User: The target is a bacterial JAB1/MPN/MOV34 metalloenzyme domain-containing protein, possibly just one domain of it. How does the starting nanobody sit on it?

Target: MPATKELTLTQQIWDEISRHAAEAFPEECCGVILDHGKALEVRRCSNIQNTLHALDPETYRRTATTAYAMDPKELEAILQDAESRGTRIKAFYHSHPDHEAYFSEEDKAFATPFGEPTFPESIQIVISIYGRIVRRTLAFAWSDDKKDFVEIPLRKS

Starting nanobody: DVQLVESGGGLVQAGGSLGLSCAASGTVLYPWGVGWYRQAPGKQREMVATSAIFGKIKYADSAKGRFTISRDNAKNTVYLQMNSLKPEDTAVYYCNYAILPTTGERIDYWGQGTQVTVSS

Co-folded model of the target and the binder:
Amino acid sequence: MPATKELTLTQQIWDEISRHAAEAFPEECCGVILDHGKALEVRRCSNIQNTLHALDPETYRRTATTAYAMDPKELEAILQDAESRGTRIKAFYHSHPDHEAYFSEEDKAFATPFGEPTFPESIQIVISIYGRIVRRTLAFAWSDDKKDFVEIPLRKS
Amino acid sequence: DVQLVESGGGLVQAGGSLGLSCAASGTVLYPWGVGWYRQAPGKQREMVATSAIFGKIKYADSAKGRFTISRDNAKNTVYLQMNSLKPEDTAVYYCNYAILPTTGERIDYWGQGTQVTVSS
Repeated sequence: MPATKELTLTQQIWDEISRHAAEAFPEECCGVILDHGKALEVRRCSNIQNTLHALDPETYRRTATTAYAMDPKELEAILQDAESRGTRIKAFYHSHPDHEAYFSEEDKAFATPFGEPTFPESIQIVISIYGRIVRRTLAFAWSDDKKDFVEIPLRKS
Repeated sequence: DVQLVESGGGLVQAGGSLGLSCAASGTVLYPWGVGWYRQAPGKQREMVATSAIFGKIKYADSAKGRFTISRDNAKNTVYLQMNSLKPEDTAVYYCNYAILPTTGERIDYWGQGTQVTVSS
């Protein structure tokens, strides 16, 4: 039996993550989409990659133009809020300024810190943006069969 | 330079409790994961508990329901509360901090260990 995961976003959600990517350009944006059952909610997260780079450039060699790191305090607050309300993390998103939408080996490593996905049911969204214009948005989901992330259909409702 | 120092080990009777702590000296800016491992005499080091910074806590089957991992990121400290201890929990316990650089492979930092001995 084939696994037929797909992600559908309303126009409002689609516009919000695209706006975030454009506002952050030429830096990567990042955030979370919560699923409240009948509605989705975007929660923006600060990208602290420039702070990490400034404090330890040998370990964190890239700046926010080619990498992201979600602010851990903000993400923890989002996760605590979701748990308290019984909501799920539907997706994580980030943007690739001046690059195509793909889920890199680095993105995969961040999602699987102990060989397994931290959020196996959550979808990873990558937004390709050139010159403040979103060009392509792709979604990726964990496949237990392949032990890897695979692209899944992304639809606008 | 990151150095990890475990503390809280000791001798305890079966059924007792111990709390371990692991303090990081030096700067750990973005710890992607933390964990506790143990090594009993004549055995390989094994995972006891791990915690991803933004997600799932995982326990070895032998630890589930008895051990609790937690962390205080402001103090760069990770804890392992061990309850209902059994003689087979006797081991040197090591803490682990993992980071994931922007490029390259995961880097693991290890402490020197703290002895836990559970008498029958």

Reply: In CDR1, Tyr30 nestles among target Ile48, Leu52, Tyr60, Ala69 and Pro72 and hydrogen-bonds to the Met70 backbone, while the binder's Trp32 meets target Phe110 and Pro113. CDR2 sets Phe54 against target Pro72, Leu75 and Leu79. CDR3 reaches target Thr59, Tyr60, Arg62, Ala109 and Phe110.

Numbering runs sequentially along each chain, not by an antibody scheme. All structures and binding changes here are computational predictions, not observations.

User: What does Phe54Leu in the binder do?

Reply: The modelled interaction gets weaker. In the parent, meaning the best design so far, this CDR2 ring rests on a hydrophobic target helix. The candidate cannot be placed reliably, but leucine may be too small to cover that surface.

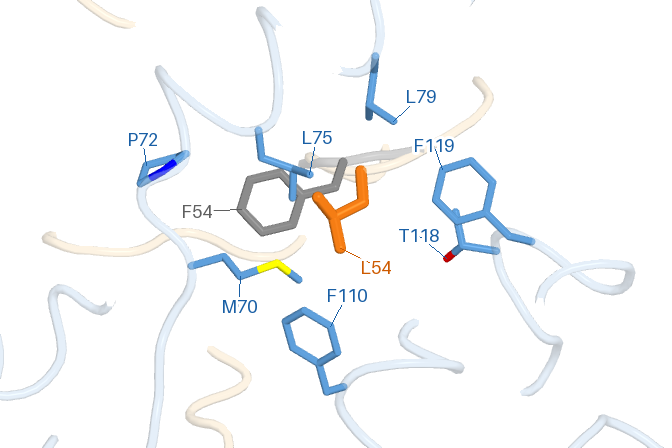
Phe54Leu near target Pro72, Leu75 and Leu79, with the old side chain gray, the new one orange and target residues blue. Only one of the repeated predictions is pictured each time, with dashes for its possible hydrogen bonds; some don't hold up in repeat predictions, and the text doesn't count them.

User: What about Ala52Gly, Phe54Gln and Arg106Asn together?

Reply: They make the modelled interaction much weaker, with no dependable pose. In the parent, Ala52 touches target Phe114, and CDR3's Arg106 hydrogen-bonds to the target's Pro113 backbone. Polar glutamine seems ill suited to the hydrophobic site of binder Phe54, but any of the mutations could contribute.

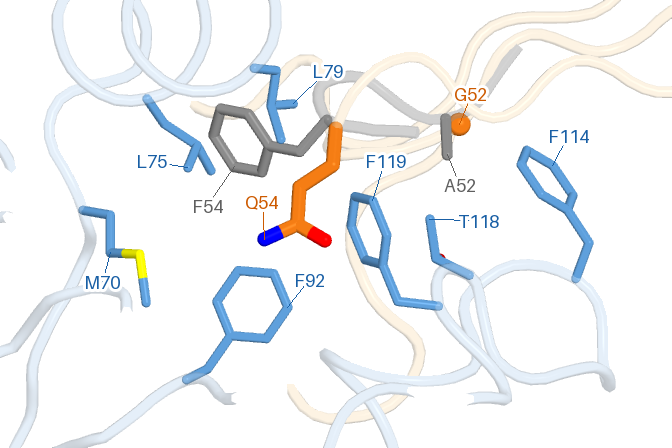
Phe54Gln and Ala52Gly laid onto the parent's pose, near target Leu75, Leu79 and Phe114.

User: And Ile99Pro in CDR3?

Reply: The modelled interaction weakens. Ile99 only grazes target Thr59 and Tyr60, and the candidate's placement is uncertain, so contacts do not explain this. Proline might distort the loop.

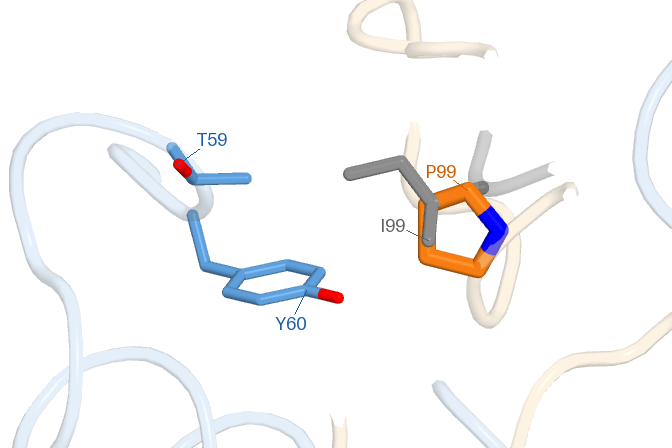
Ile99Pro beside target Thr59 and Tyr60.

User: How do Tyr30Asp, Thr50Asn and Leu100Trp fare?

Reply: This candidate's modelled interaction is far weaker, and its pose is unresolved. The parent's Thr50 touches target Phe114, and its Leu100 lies against target Ala109 and Phe110. A charge in the largely hydrophobic site of binder Tyr30 is plausibly costly, though its effect is not isolated.

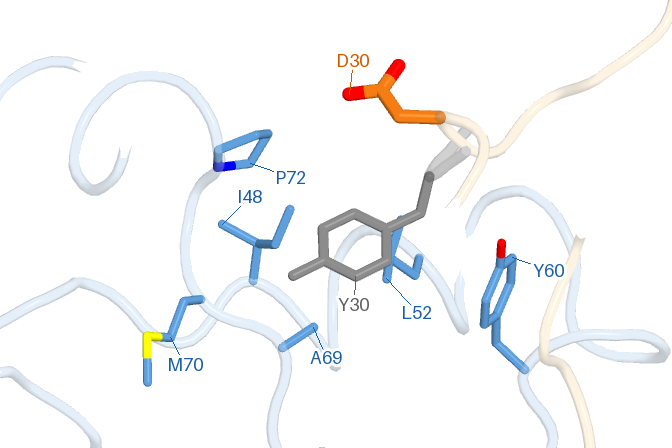
Tyr30Asp laid onto the parent's pose, among target Ile48, Leu52, Tyr60 and Met70.

User: What happens with Ala52Asp?

Reply: The modelled interaction gets stronger, and this candidate becomes the parent. Where alanine meets only target Phe114, aspartate also touches Pro113 and hydrogen-bonds to Thr118. Binder Phe54 leaves target Pro72 and gains Phe92, Phe110 and Pro113. The new bond may anchor CDR2 so that the ring sits more snugly.

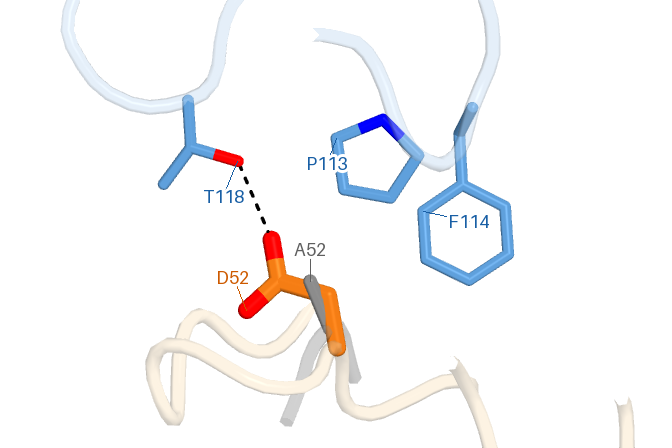
Ala52Asp beside target Pro113, Phe114 and Thr118.

User: From that parent, what does Phe54Ala do?

Reply: It greatly weakens the modelled interaction. The ring contacts target Leu75, Leu79, Phe92, Phe110, Pro113, Thr118 and Phe119, whereas alanine keeps only Phe119. The nanobody shifts, and its Tyr30 loses target Ile48 and Leu52, suggesting that the ring helps seat the whole binder.

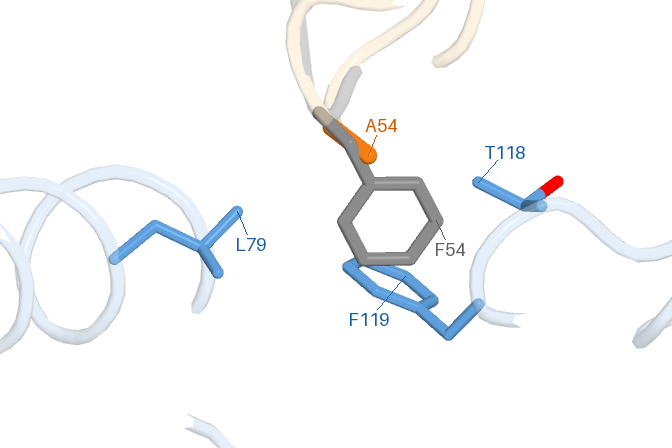
Phe54Ala near target Leu79, Thr118 and Phe119, with the parent laid onto the new pose.

User: And Ile99Phe?

Reply: The modelled interaction becomes much weaker. Phenylalanine leans on target Tyr60, which isoleucine only brushes, but binder Tyr30 loses target Leu52, Tyr60 and Ala69 while gaining Lys73. The added bulk may disrupt more valuable contacts than it makes.

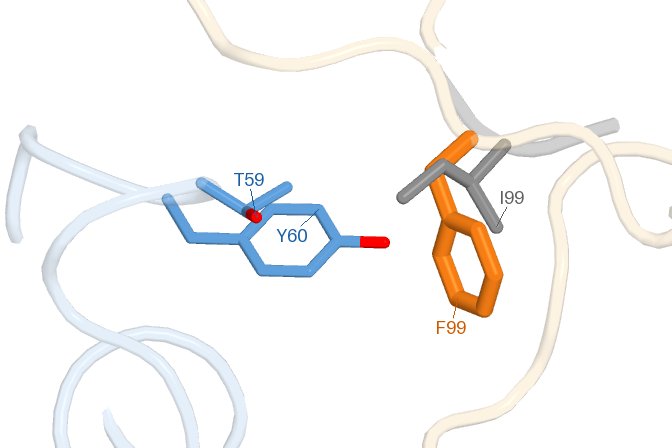
Ile99Phe beside target Thr59 and Tyr60.

User: What about Asp52Leu?

Reply: The result is a much weaker modelled interaction. Leucine touches target Phe114 and Thr118 but cannot make the hydrogen bond, and binder Phe54 loses target Phe92 and Pro113. Hydrophobic bulk appears to be a poor substitute for that polar link.

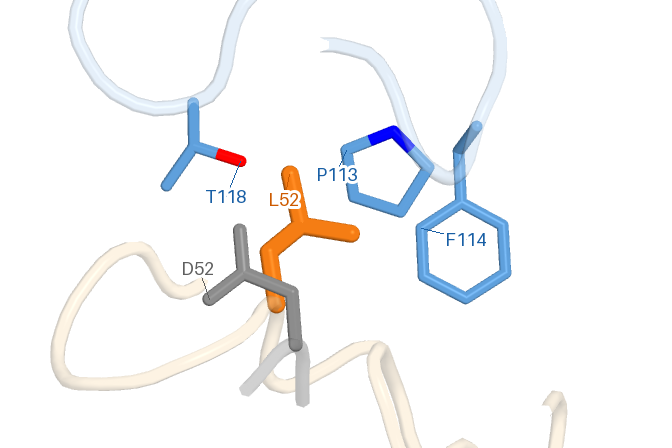
Asp52Leu with target Pro113, Phe114 and Thr118.

User: How about Asp52Gly, Lys56Val and Leu100Asp?

Reply: Together they weaken the modelled interaction sharply, leaving no trustworthy pose. Glycine cannot make aspartate's bond to target Thr118, valine replaces a CDR2 lysine touching that same residue, and a charge replaces the leucine against target Ala109 and Phe110. Each could hurt.

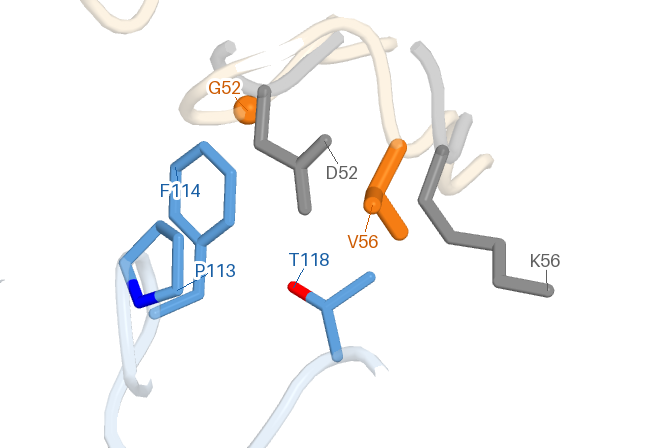
Asp52Gly and Lys56Val laid onto the parent's pose, near target Pro113, Phe114 and Thr118.

User: What do Trp32Gln, Ile99Lys and Thr103Val do?

Reply: The modelled interaction gets far weaker. Yet Gln32 hydrogen-bonds to the target's Ala109 backbone, binder Lys99 forms a salt bridge with target Asp56, and CDR3 position 103 trades a glancing contact with target Glu106 for Arg62. These contacts do not explain the drop. Losing tryptophan's broad face against target Ala109 and Pro113 is one possibility.

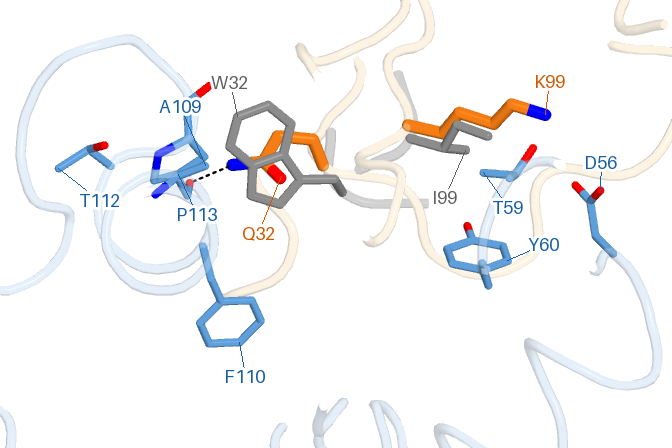
Trp32Gln and Ile99Lys with target Asp56, Thr59, Ala109 and Pro113.

User: And Tyr30Thr alone?

Reply: It leaves the modelled interaction much weaker. No reliable placement emerges, but threonine is probably too short to fill tyrosine's site and reach the target's Met70 backbone.

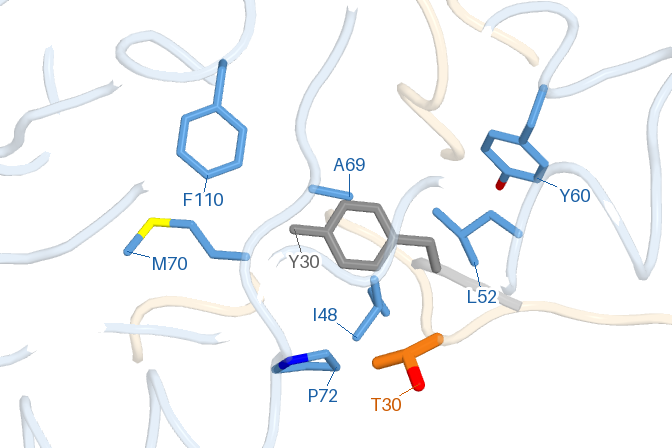
Tyr30Thr laid onto the parent's pose, among target Ile48, Leu52, Met70 and Pro72.

User: What about Asp52Glu, Phe54Trp and Ile99Thr?

Reply: The modelled interaction is far weaker, and the new contacts are uncertain. Glutamate may overshoot target Thr118, tryptophan may crowd phenylalanine's pocket, and threonine alters a light contact with target Thr59 and Tyr60. Their effects cannot be separated.

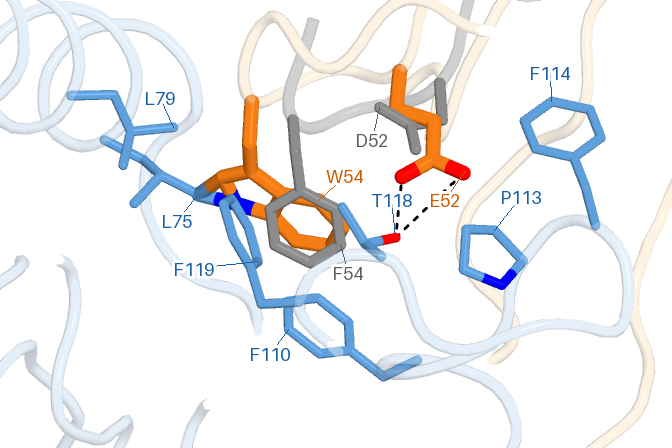
Phe54Trp and Asp52Glu near target Leu75, Phe110, Phe114 and Thr118.

User: What does Thr102Asp in CDR3 do?

Reply: It strengthens the modelled interaction and joins Ala52Asp in the parent. Like threonine, aspartate touches target Tyr60 and Arg62 and hydrogen-bonds to Gln49 and the Arg61 backbone. It adds hydrogen bonds and a salt bridge with Arg62, so negative charge seems to suit this basic loop. Binder Trp32 also gains a hydrogen bond to the target's Phe110 backbone.

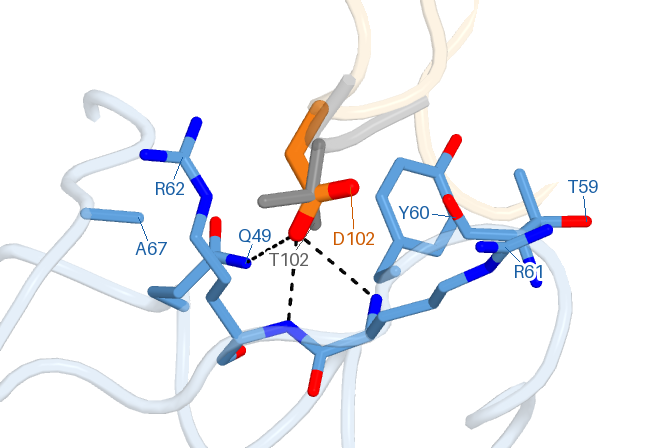
Thr102Asp with target Gln49, Tyr60, Arg61 and Arg62.

User: And Gly33Leu in CDR1?

Reply: The modelled interaction is essentially unchanged, so the parent stays. Glycine has no consistent contact, while leucine reaches target Pro113 and Phe114. However, binder Arg106 loses its hold on those same residues, which may cancel the gain.

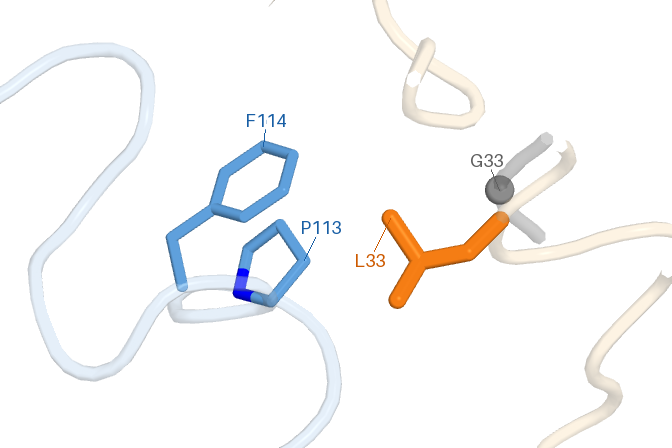
Gly33Leu beside target Pro113 and Phe114.

User: How do Leu29Phe, Asp52Ser and Ile53Phe fare?

Reply: They weaken the modelled interaction greatly. In CDR1, Phe29 keeps target Leu55 but loses target Leu52. In CDR2, Phe53 keeps target Phe110 and adds Pro72 and Leu75, while the binder's Ser52 loses target Pro113 and the Thr118 hydrogen bond. That echoes Asp52Leu, though serine cannot be singled out.

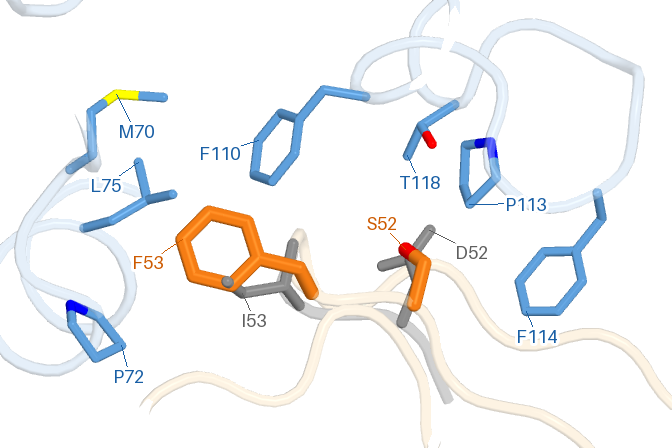
Asp52Ser and Ile53Phe near target Pro72, Leu75, Phe110 and Thr118.

User: What about Gly33Leu with Lys58Ile and Pro101Ala?

Reply: The modelled interaction gets stronger, and all three carry forward. Leu33 again meets target Pro113 and Phe114 as binder Arg106 lets go. CDR2's Ile58 rests on target Phe114, where the parent's lysine makes no steady contact, and CDR3's Ala101 loosens proline's contact with target Thr59.

Since Gly33Leu alone is neutral, the gain appears to need at least one other mutation. Leucine and isoleucine may form a shared hydrophobic surface for target Phe114.

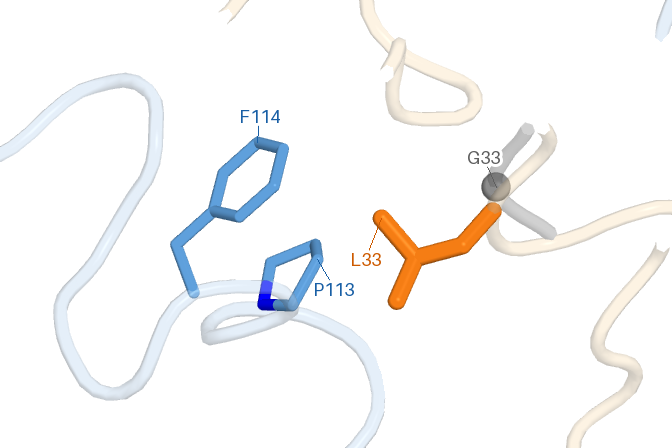
Gly33Leu in the combined candidate, beside target Pro113 and Phe114.

User: Which design is best overall?

Reply: The one carrying Gly33Leu, Ala52Asp, Lys58Ile, Pro101Ala and Thr102Asp. Its modelled interaction is far stronger than the starting design's, and its interface is predicted with confidence.

Final nanobody: DVQLVESGGGLVQAGGSLGLSCAASGTVLYPWLVGWYRQAPGKQREMVATSDIFGKIIYADSAKGRFTISRDNAKNTVYLQMNSLKPEDTAVYYCNYAILADTGERIDYWGQGTQVTVSS

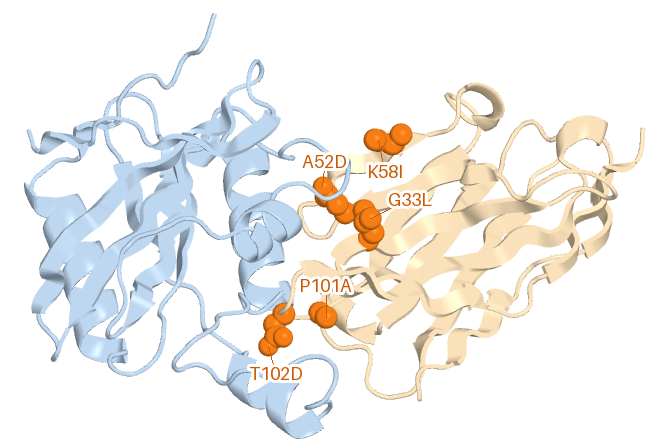
The final complex, with the target pale blue, the binder pale orange and side chains that differ from the start as orange spheres.

User: What does this target want from a binder?

Reply: The predictions favor two aromatic anchors: Tyr30, combining hydrophobic contact with a bond to the target's Met70 backbone, and Phe54, filling the pocket lined by target Leu75, Leu79, Phe92 and Phe110. Binder Trp32 and Leu100 cover target Ala109 and Phe110, though neither is tested alone.

They also favor aspartate at binder position 52, facing target Thr118, and at 102, facing target Arg62. Hydrophobic side chains at binder positions 33 and 58, around target Phe114, are favored in combination with Pro101Ala.

They argue against shrinking either anchor, replacing Asp52 with leucine, or putting proline or phenylalanine at position 99. An added contact seems to offer little when it displaces an existing one.